A glutamate midway along a helix marks the centre of this site, with small and aliphatic side chains around it and an arginine about one turn away. The target is an LpdD-like chaperone-like domain-containing protein from Clostridia, possibly one domain of it, and the binder is a nanobody. All structures and binding changes here are computed, and none has been checked by measurement.

Target: METDNFWEIKKKLTFTEICVEVRRLGDDYHILVSGGECPHIGCTVLAIPRPSLDGSGKMSSTASVLNVTGHKDEEVCRYLAEKVSAGKKTTVVCTGGIHMDGITKEQIAEIVEAMRIIAGEIVDK

Starting nanobody: QVQLQESGGGLVQPGGSLRLSCAASGSDFSAFSMGWYRQDPGKGRELVALIFSLGGTFYAGSVKGRFTISRDNAKNTVYLEMSSLKPEDTAVYYCNALRVEDGLTIEDFWGQGTQVTVSS

Backbone model:
Amino acid sequence: METDNFWEIKKKLTFTEICVEVRRLGDDYHILVSGGECPHIGCTVLAIPRPSLDGSGKMSSTASVLNVTGHKDEEVCRYLAEKVSAGKKTTVVCTGGIHMDGITKEQIAEIVEAMRIIAGEIVDK
Amino acid sequence: QVQLQESGGGLVQPGGSLRLSCAASGSDFSAFSMGWYRQDPGKGRELVALIFSLGGTFYAGSVKGRFTISRDNAKNTVYLEMSSLKPEDTAVYYCNALRVEDGLTIEDFWGQGTQVTVSS
């Protein structure tokens, strides 16, 4: 069931479907990423917004990462948490991961592009 | 190293159509995900459409049903067929190529852009 405080984004790739569930908790966001052969929690990332240190006036974020599995899940969860935290100027927790045995670099590129799209959709909503 | 050159932009009336092309040189085109982004002055680039090396596609909600991305690997070219154009589609359109090397390094290349103007 989708509401103003809970929705999901699904992106079908050539080899799997990525599901990103977004839940608002007040102004904050909890995001769950799943996909691949055996859905799991591979990483949890907390991102807190901060002004960029480059002097541009743009927002950035500071991330804290708890890894359960390899760095690929970290990159996915960290990217979403950081981008949504900076874009929405609020606290974000992102957890989950995408598991595929024998994943190829082409498949990883699809995941990277999907994460860019999903982050933009969350920030723009 | 990849070099990208966009073409096909121009002035068109609302409701009209354009076809953008992006020719790639200097690398293995078939290994790249290809995309079109657009940018209004003073804003960041927004995704318009994306086609993966393996053929899957994504579209921004604002263009879904009106724009079609395709690629021709034999010609090292990606296309954007734009129909039912609206004034809000006015922007500089950029071609993008992305590849990930064994999950470690993102290679990301951009063209110089082509202007699309939708105005009566």

Numbering runs sequentially along each chain, without an antibody scheme. That central glutamate is the target's E113. Every swap is in the nanobody and is judged against the current lead, initially the starting design.

## Variant 1

Problem. In the binder's CDR2, L50 rests on the target's E113, F52 on L13, E110 and E113, and F58 on K11, L13 and I117. What is the expected affinity change for L50H, F52S and F58N together?

Solution. An increase, and this variant becomes the current lead. H50 lies against the target's I117, S52 hydrogen-bonds to E110, and N58 touches K11 while hydrogen-bonding to the backbone of K12. Polar groups plausibly suit this charged surface better than two phenyl rings, though no single swap can be credited.

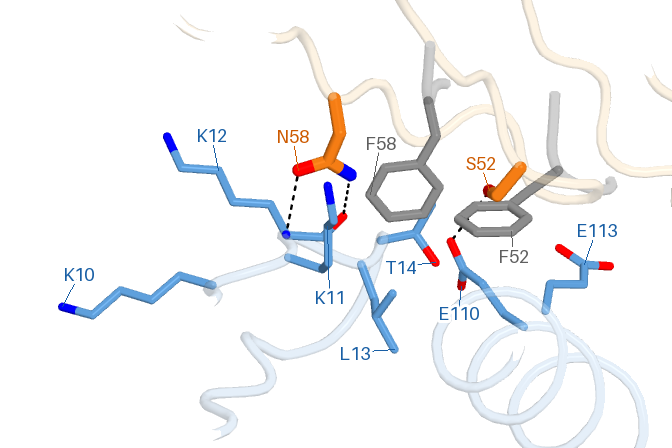
F58N and F52S near the target's K11, K12 and E110, with old side chains gray, new ones orange and target residues blue. Only one of the repeated predictions is pictured each time, with dashes for its possible hydrogen bonds; the description keeps to bonds found in a majority of the models.

## Variant 2

Problem. The binder's L54, in CDR2, contacts the target's T14, E106, Q107 and E110. What does L54H do to binding?

Solution. It greatly weakens predicted binding, so leucine stays. No reliable pose emerges. Despite the polar surroundings, leucine may fit their carbon stretches in a way a flat ring cannot.

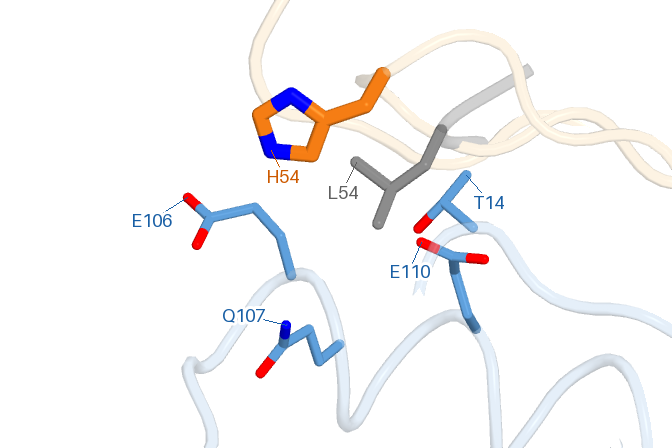
L54H beside the target's T14, E106, Q107 and E110.

## Variant 3

Problem. The binder's S53, in CDR2, hydrogen-bonds to the target's E113 through both backbone and side chain. Characterise the binding outcome of S53I.

Solution. Severely impaired binding is predicted, and the swap is dropped. The complex cannot be modelled with confidence. Isoleucine removes a hydroxyl and probably crowds the carboxylate with hydrocarbon.

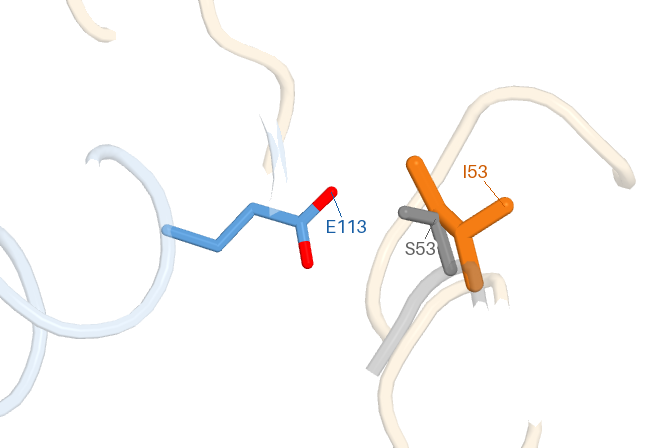
S53I and the target's E113, with the variant laid onto the earlier pose.

## Variant 4

Problem. The binder's V100, in CDR3, sits against the target's A109 and V112. Consider V100Y. Does it raise, lower or preserve binding?

Solution. It lowers computed binding, so valine remains. The variant's placement is uncertain, but tyrosine may be too large for a spot so close to the helix.

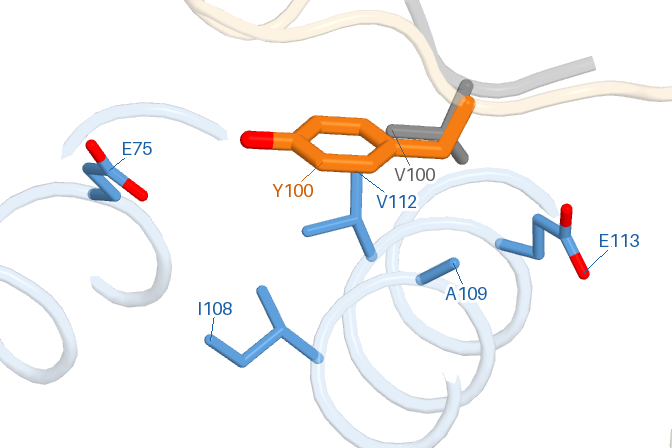
V100Y near the target's I108, A109 and V112.

## Variant 5

Problem. The binder's S52 touches and hydrogen-bonds to the target's E110. Is binding better after S52P, or not?

Solution. It is not: the prediction is much worse, with no dependable pose, and serine stays. Proline cannot donate a hydrogen bond. Since the starting phenylalanine formed none here either, proline's constraint on the CDR2 backbone may also matter.

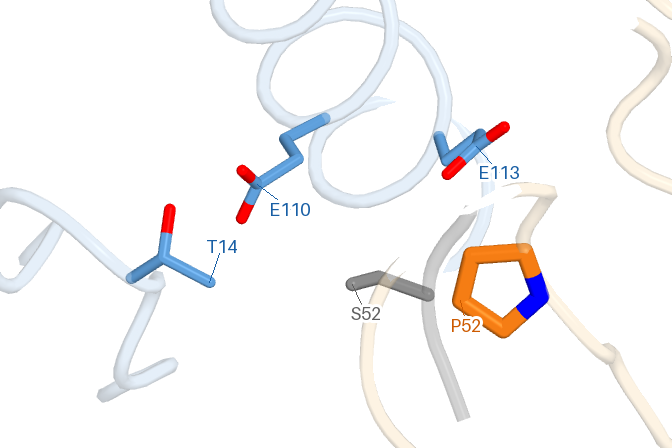
S52P near the target's T14, E110 and E113.

## Variant 6

Problem. The binder's V100 meets the target's A109 and V112. Does V100L leave binding unchanged?

Solution. No, predicted binding falls sharply, and the lead stands. The nanobody finds no convincing position. Leucine is also hydrophobic, so its extra length or different branching is the likely trouble, though that does not explain why it fares worse than tyrosine.

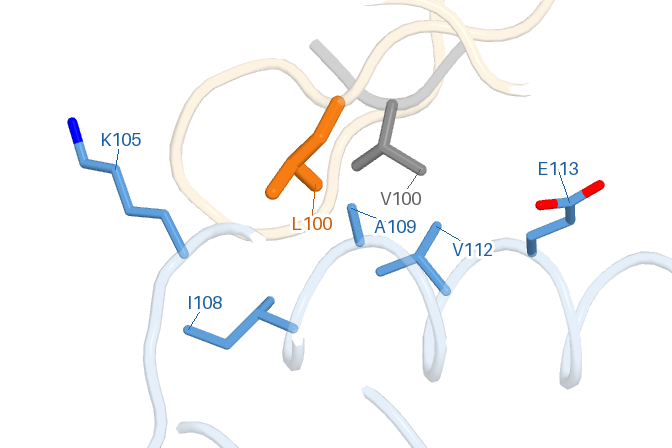
V100L near the target's I108, A109 and V112.

## Variant 7

Problem. The binder's I106, in CDR3, lies against the target's Y79, V112 and R116. What is the expected affinity change for I106R?

Solution. A large decrease, so isoleucine is kept. The modelled arrangement is unreliable. Arginine would presumably give up hydrophobic contact and bring a positive charge close to the target's R116.

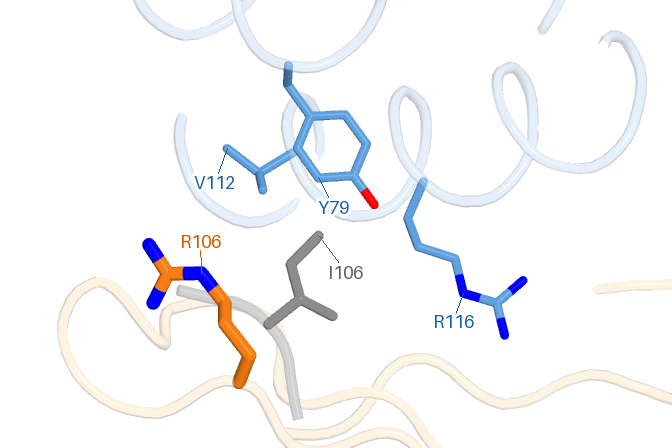
I106R with the target's Y79, V112 and R116, the variant laid onto the earlier pose.

## Variant 8

Problem. The binder's S53 hydrogen-bonds to the target's E113, G56 in CDR2 grazes T14 and E110, and V100 contacts A109 and V112. What do S53H, G56S and V100D together do to binding?

Solution. They weaken modelled binding greatly, and none is kept. No trustworthy pose results. Losing the serine, stiffening the loop or placing a charge on a nonpolar patch could each contribute.

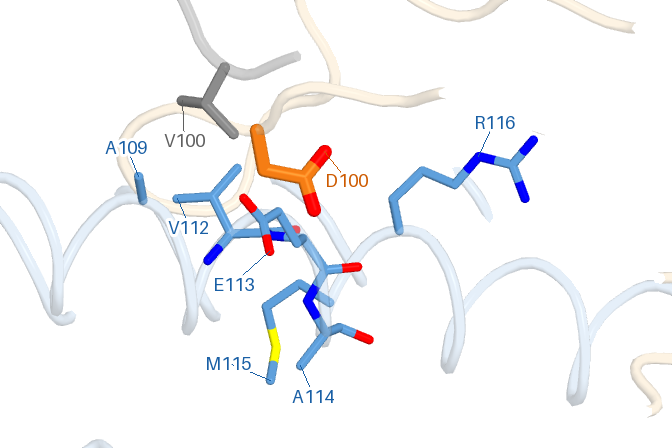
V100D near the target's A109, V112 and E113, with the variant laid onto the earlier pose.

## Variant 9

Problem. The binder's N58 touches the target's K11 and hydrogen-bonds to the K12 backbone. In CDR3, L98 rests on the target's R116, and L104 on E75 and V112. Characterise the binding outcome of N58D, L98I and L104V together.

Solution. Impaired binding is predicted, and the lead is unchanged. D58 gains a salt bridge to the target's K11 but loses the backbone bond. I98 still meets R116, while V104 keeps E75 and loses V112. An exposed salt bridge may not repay those losses, though the swaps cannot be separated.

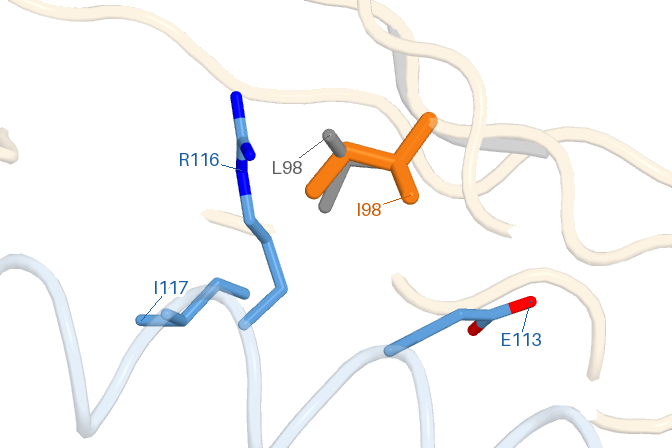
L98I near the target's E113, R116 and I117.

## Variant 10

Problem. The binder's D108, in CDR3, forms a salt bridge with the target's R116. Consider D108L. Does it raise, lower or preserve binding?

Solution. It lowers predicted binding steeply, so aspartate stays. No pose is credible. Leucine cannot pair with arginine's charge, which suggests that this bridge helps anchor the loop.

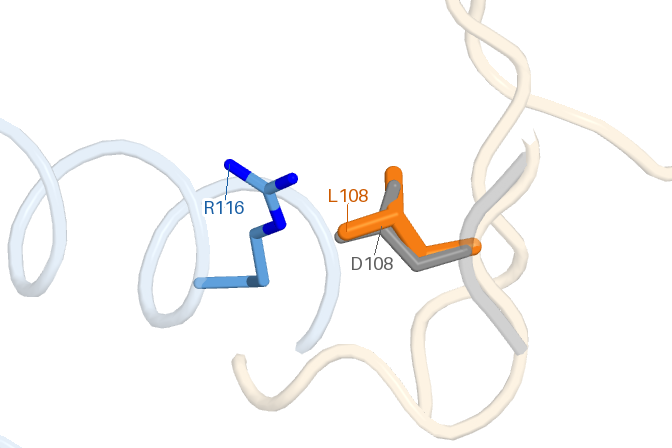
D108L and the target's R116, with the variant laid onto the earlier pose.

## Variant 11

Problem. The binder's L54 lies among the target's T14, E106, Q107 and E110. Is binding better after L54Y, or not?

Solution. No, it is computed to be far worse, and leucine remains. The docking is again uncertain. Together with the histidine result, this suggests the spot accommodates rings poorly.

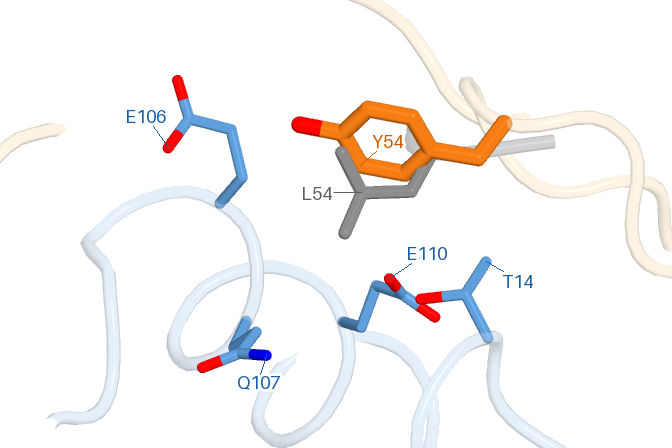
L54Y beside the target's T14, E106, Q107 and E110.

## Variant 12

Problem. The binder's L104 contacts the target's E75 and V112. Does L104F leave binding unchanged?

Solution. No, predicted binding goes up, and this variant becomes the current lead. F104 settles against different partners, the target's K72 and I108. Its broad ring probably covers more nonpolar surface, including the lysine's carbon chain.

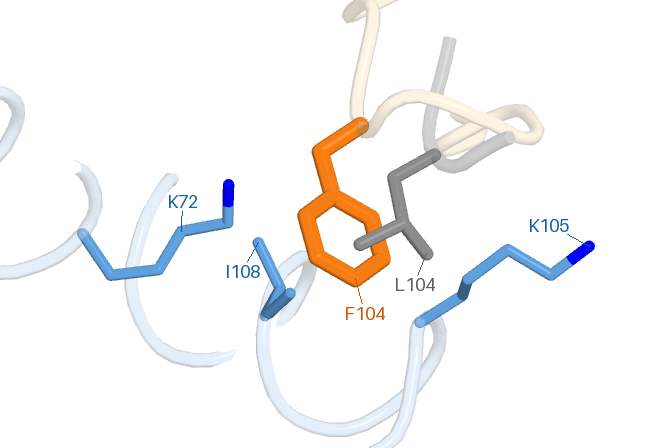
L104F with the target's K72, K105 and I108, the old binder laid onto the new pose.

## Variant 13

Problem. In the current lead, the binder's H50 hydrogen-bonds to the target's E113 and lies against E113 and I117. What is the expected affinity change for H50Y?

Solution. An increase, and the swap is carried forward. Y50 keeps contact with both residues but loses the hydrogen bond, while the binder's S33, in CDR1, now touches and hydrogen-bonds to E113. The larger ring may cover the helix better while serine satisfies the carboxylate.

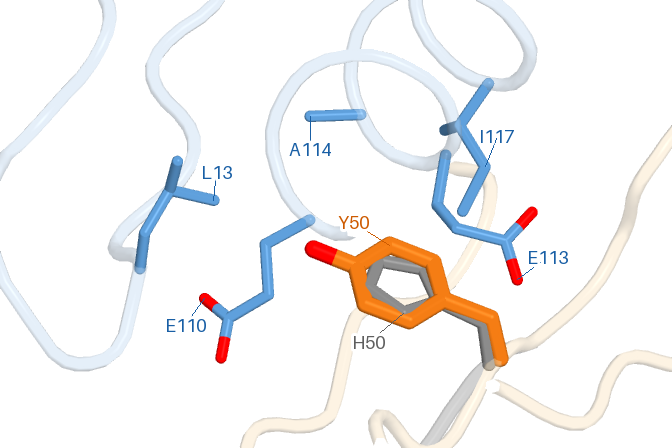
H50Y near the target's E113, A114 and I117.

## Variant 14

Problem. The binder's Y50 rests on the target's E113 and I117, V100 now meets K105, I108 and A109, and D108 pairs with R116. What do Y50L, V100I and D108E together do to binding?

Solution. They weaken predicted binding badly, and all are discarded. The complex has no well-defined pose. One swap removes a ring and two add a carbon to a side chain, so fit may suffer in several places, but the blame cannot be assigned.

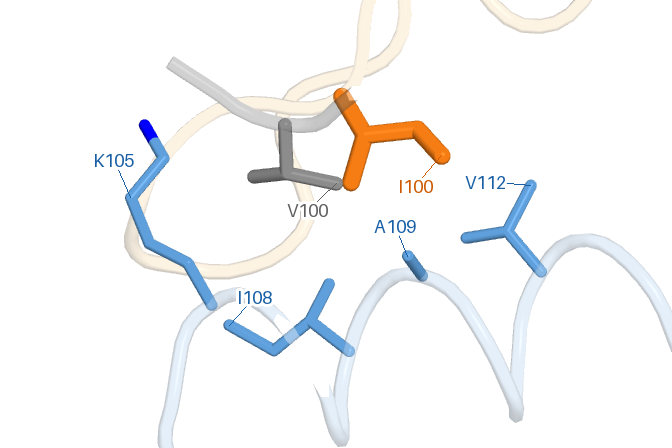
V100I near the target's K105, I108, A109 and V112.

## Variant 15

Problem. The binder's Y50 lies across the target's E113 and I117. Characterise the binding outcome of Y50R.

Solution. Heavily impaired binding is predicted, with no secure pose, so tyrosine stays. Arginine could in principle pair with E113, but it probably covers I117 poorly and may be repelled by the target's nearby R116.

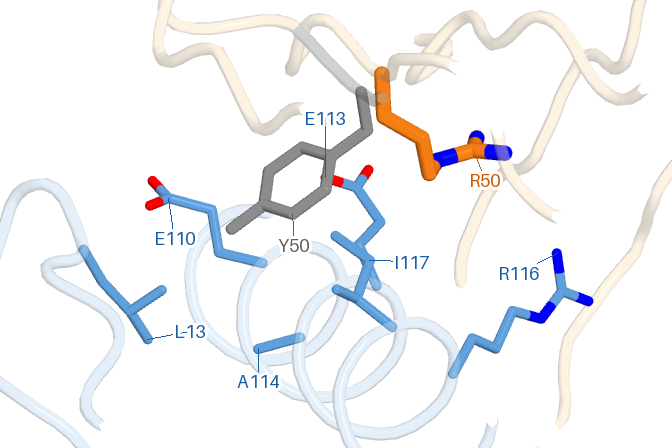
Y50R near the target's E113, R116 and I117.

## The final design

The best design is variant 13, which differs from the start by L50Y, F52S, F58N and L104F. It is predicted to bind far better than the start, with a confidently modelled interface.

Final nanobody: QVQLQESGGGLVQPGGSLRLSCAASGSDFSAFSMGWYRQDPGKGRELVAYISSLGGTNYAGSVKGRFTISRDNAKNTVYLEMSSLKPEDTAVYYCNALRVEDGFTIEDFWGQGTQVTVSS

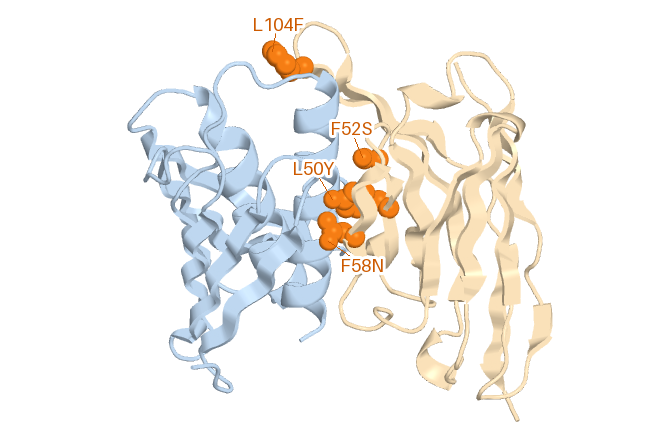
The final complex, target pale blue and binder pale orange, with side chains that differ from the start as orange spheres.

## What this target wants

The predictions favor a binder that covers the helix's nonpolar surface and meets its charges with short polar side chains. In CDR3, that means compact V100 against the target's I108 and A109, aromatic F104 on I108, and aliphatic I106 on V112. The binder's D108 pairs with the target's R116, and its D102, never varied, with K105.

In CDR2, they favor aromatic Y50 over the target's E113 and I117, with S33 from CDR1 bonding to E113. The binder's S52 and N58, adopted together, supply hydrogen bonds to the target's E110 and K12 backbone. The binder's S53 and L54 are best left alone, although S53 is no longer among the final contacts.

On the binder, the predictions argue against rings at 54, proline at 52, bulk at 53 or 100, arginine at 50 or 106, and losing the acid at 108.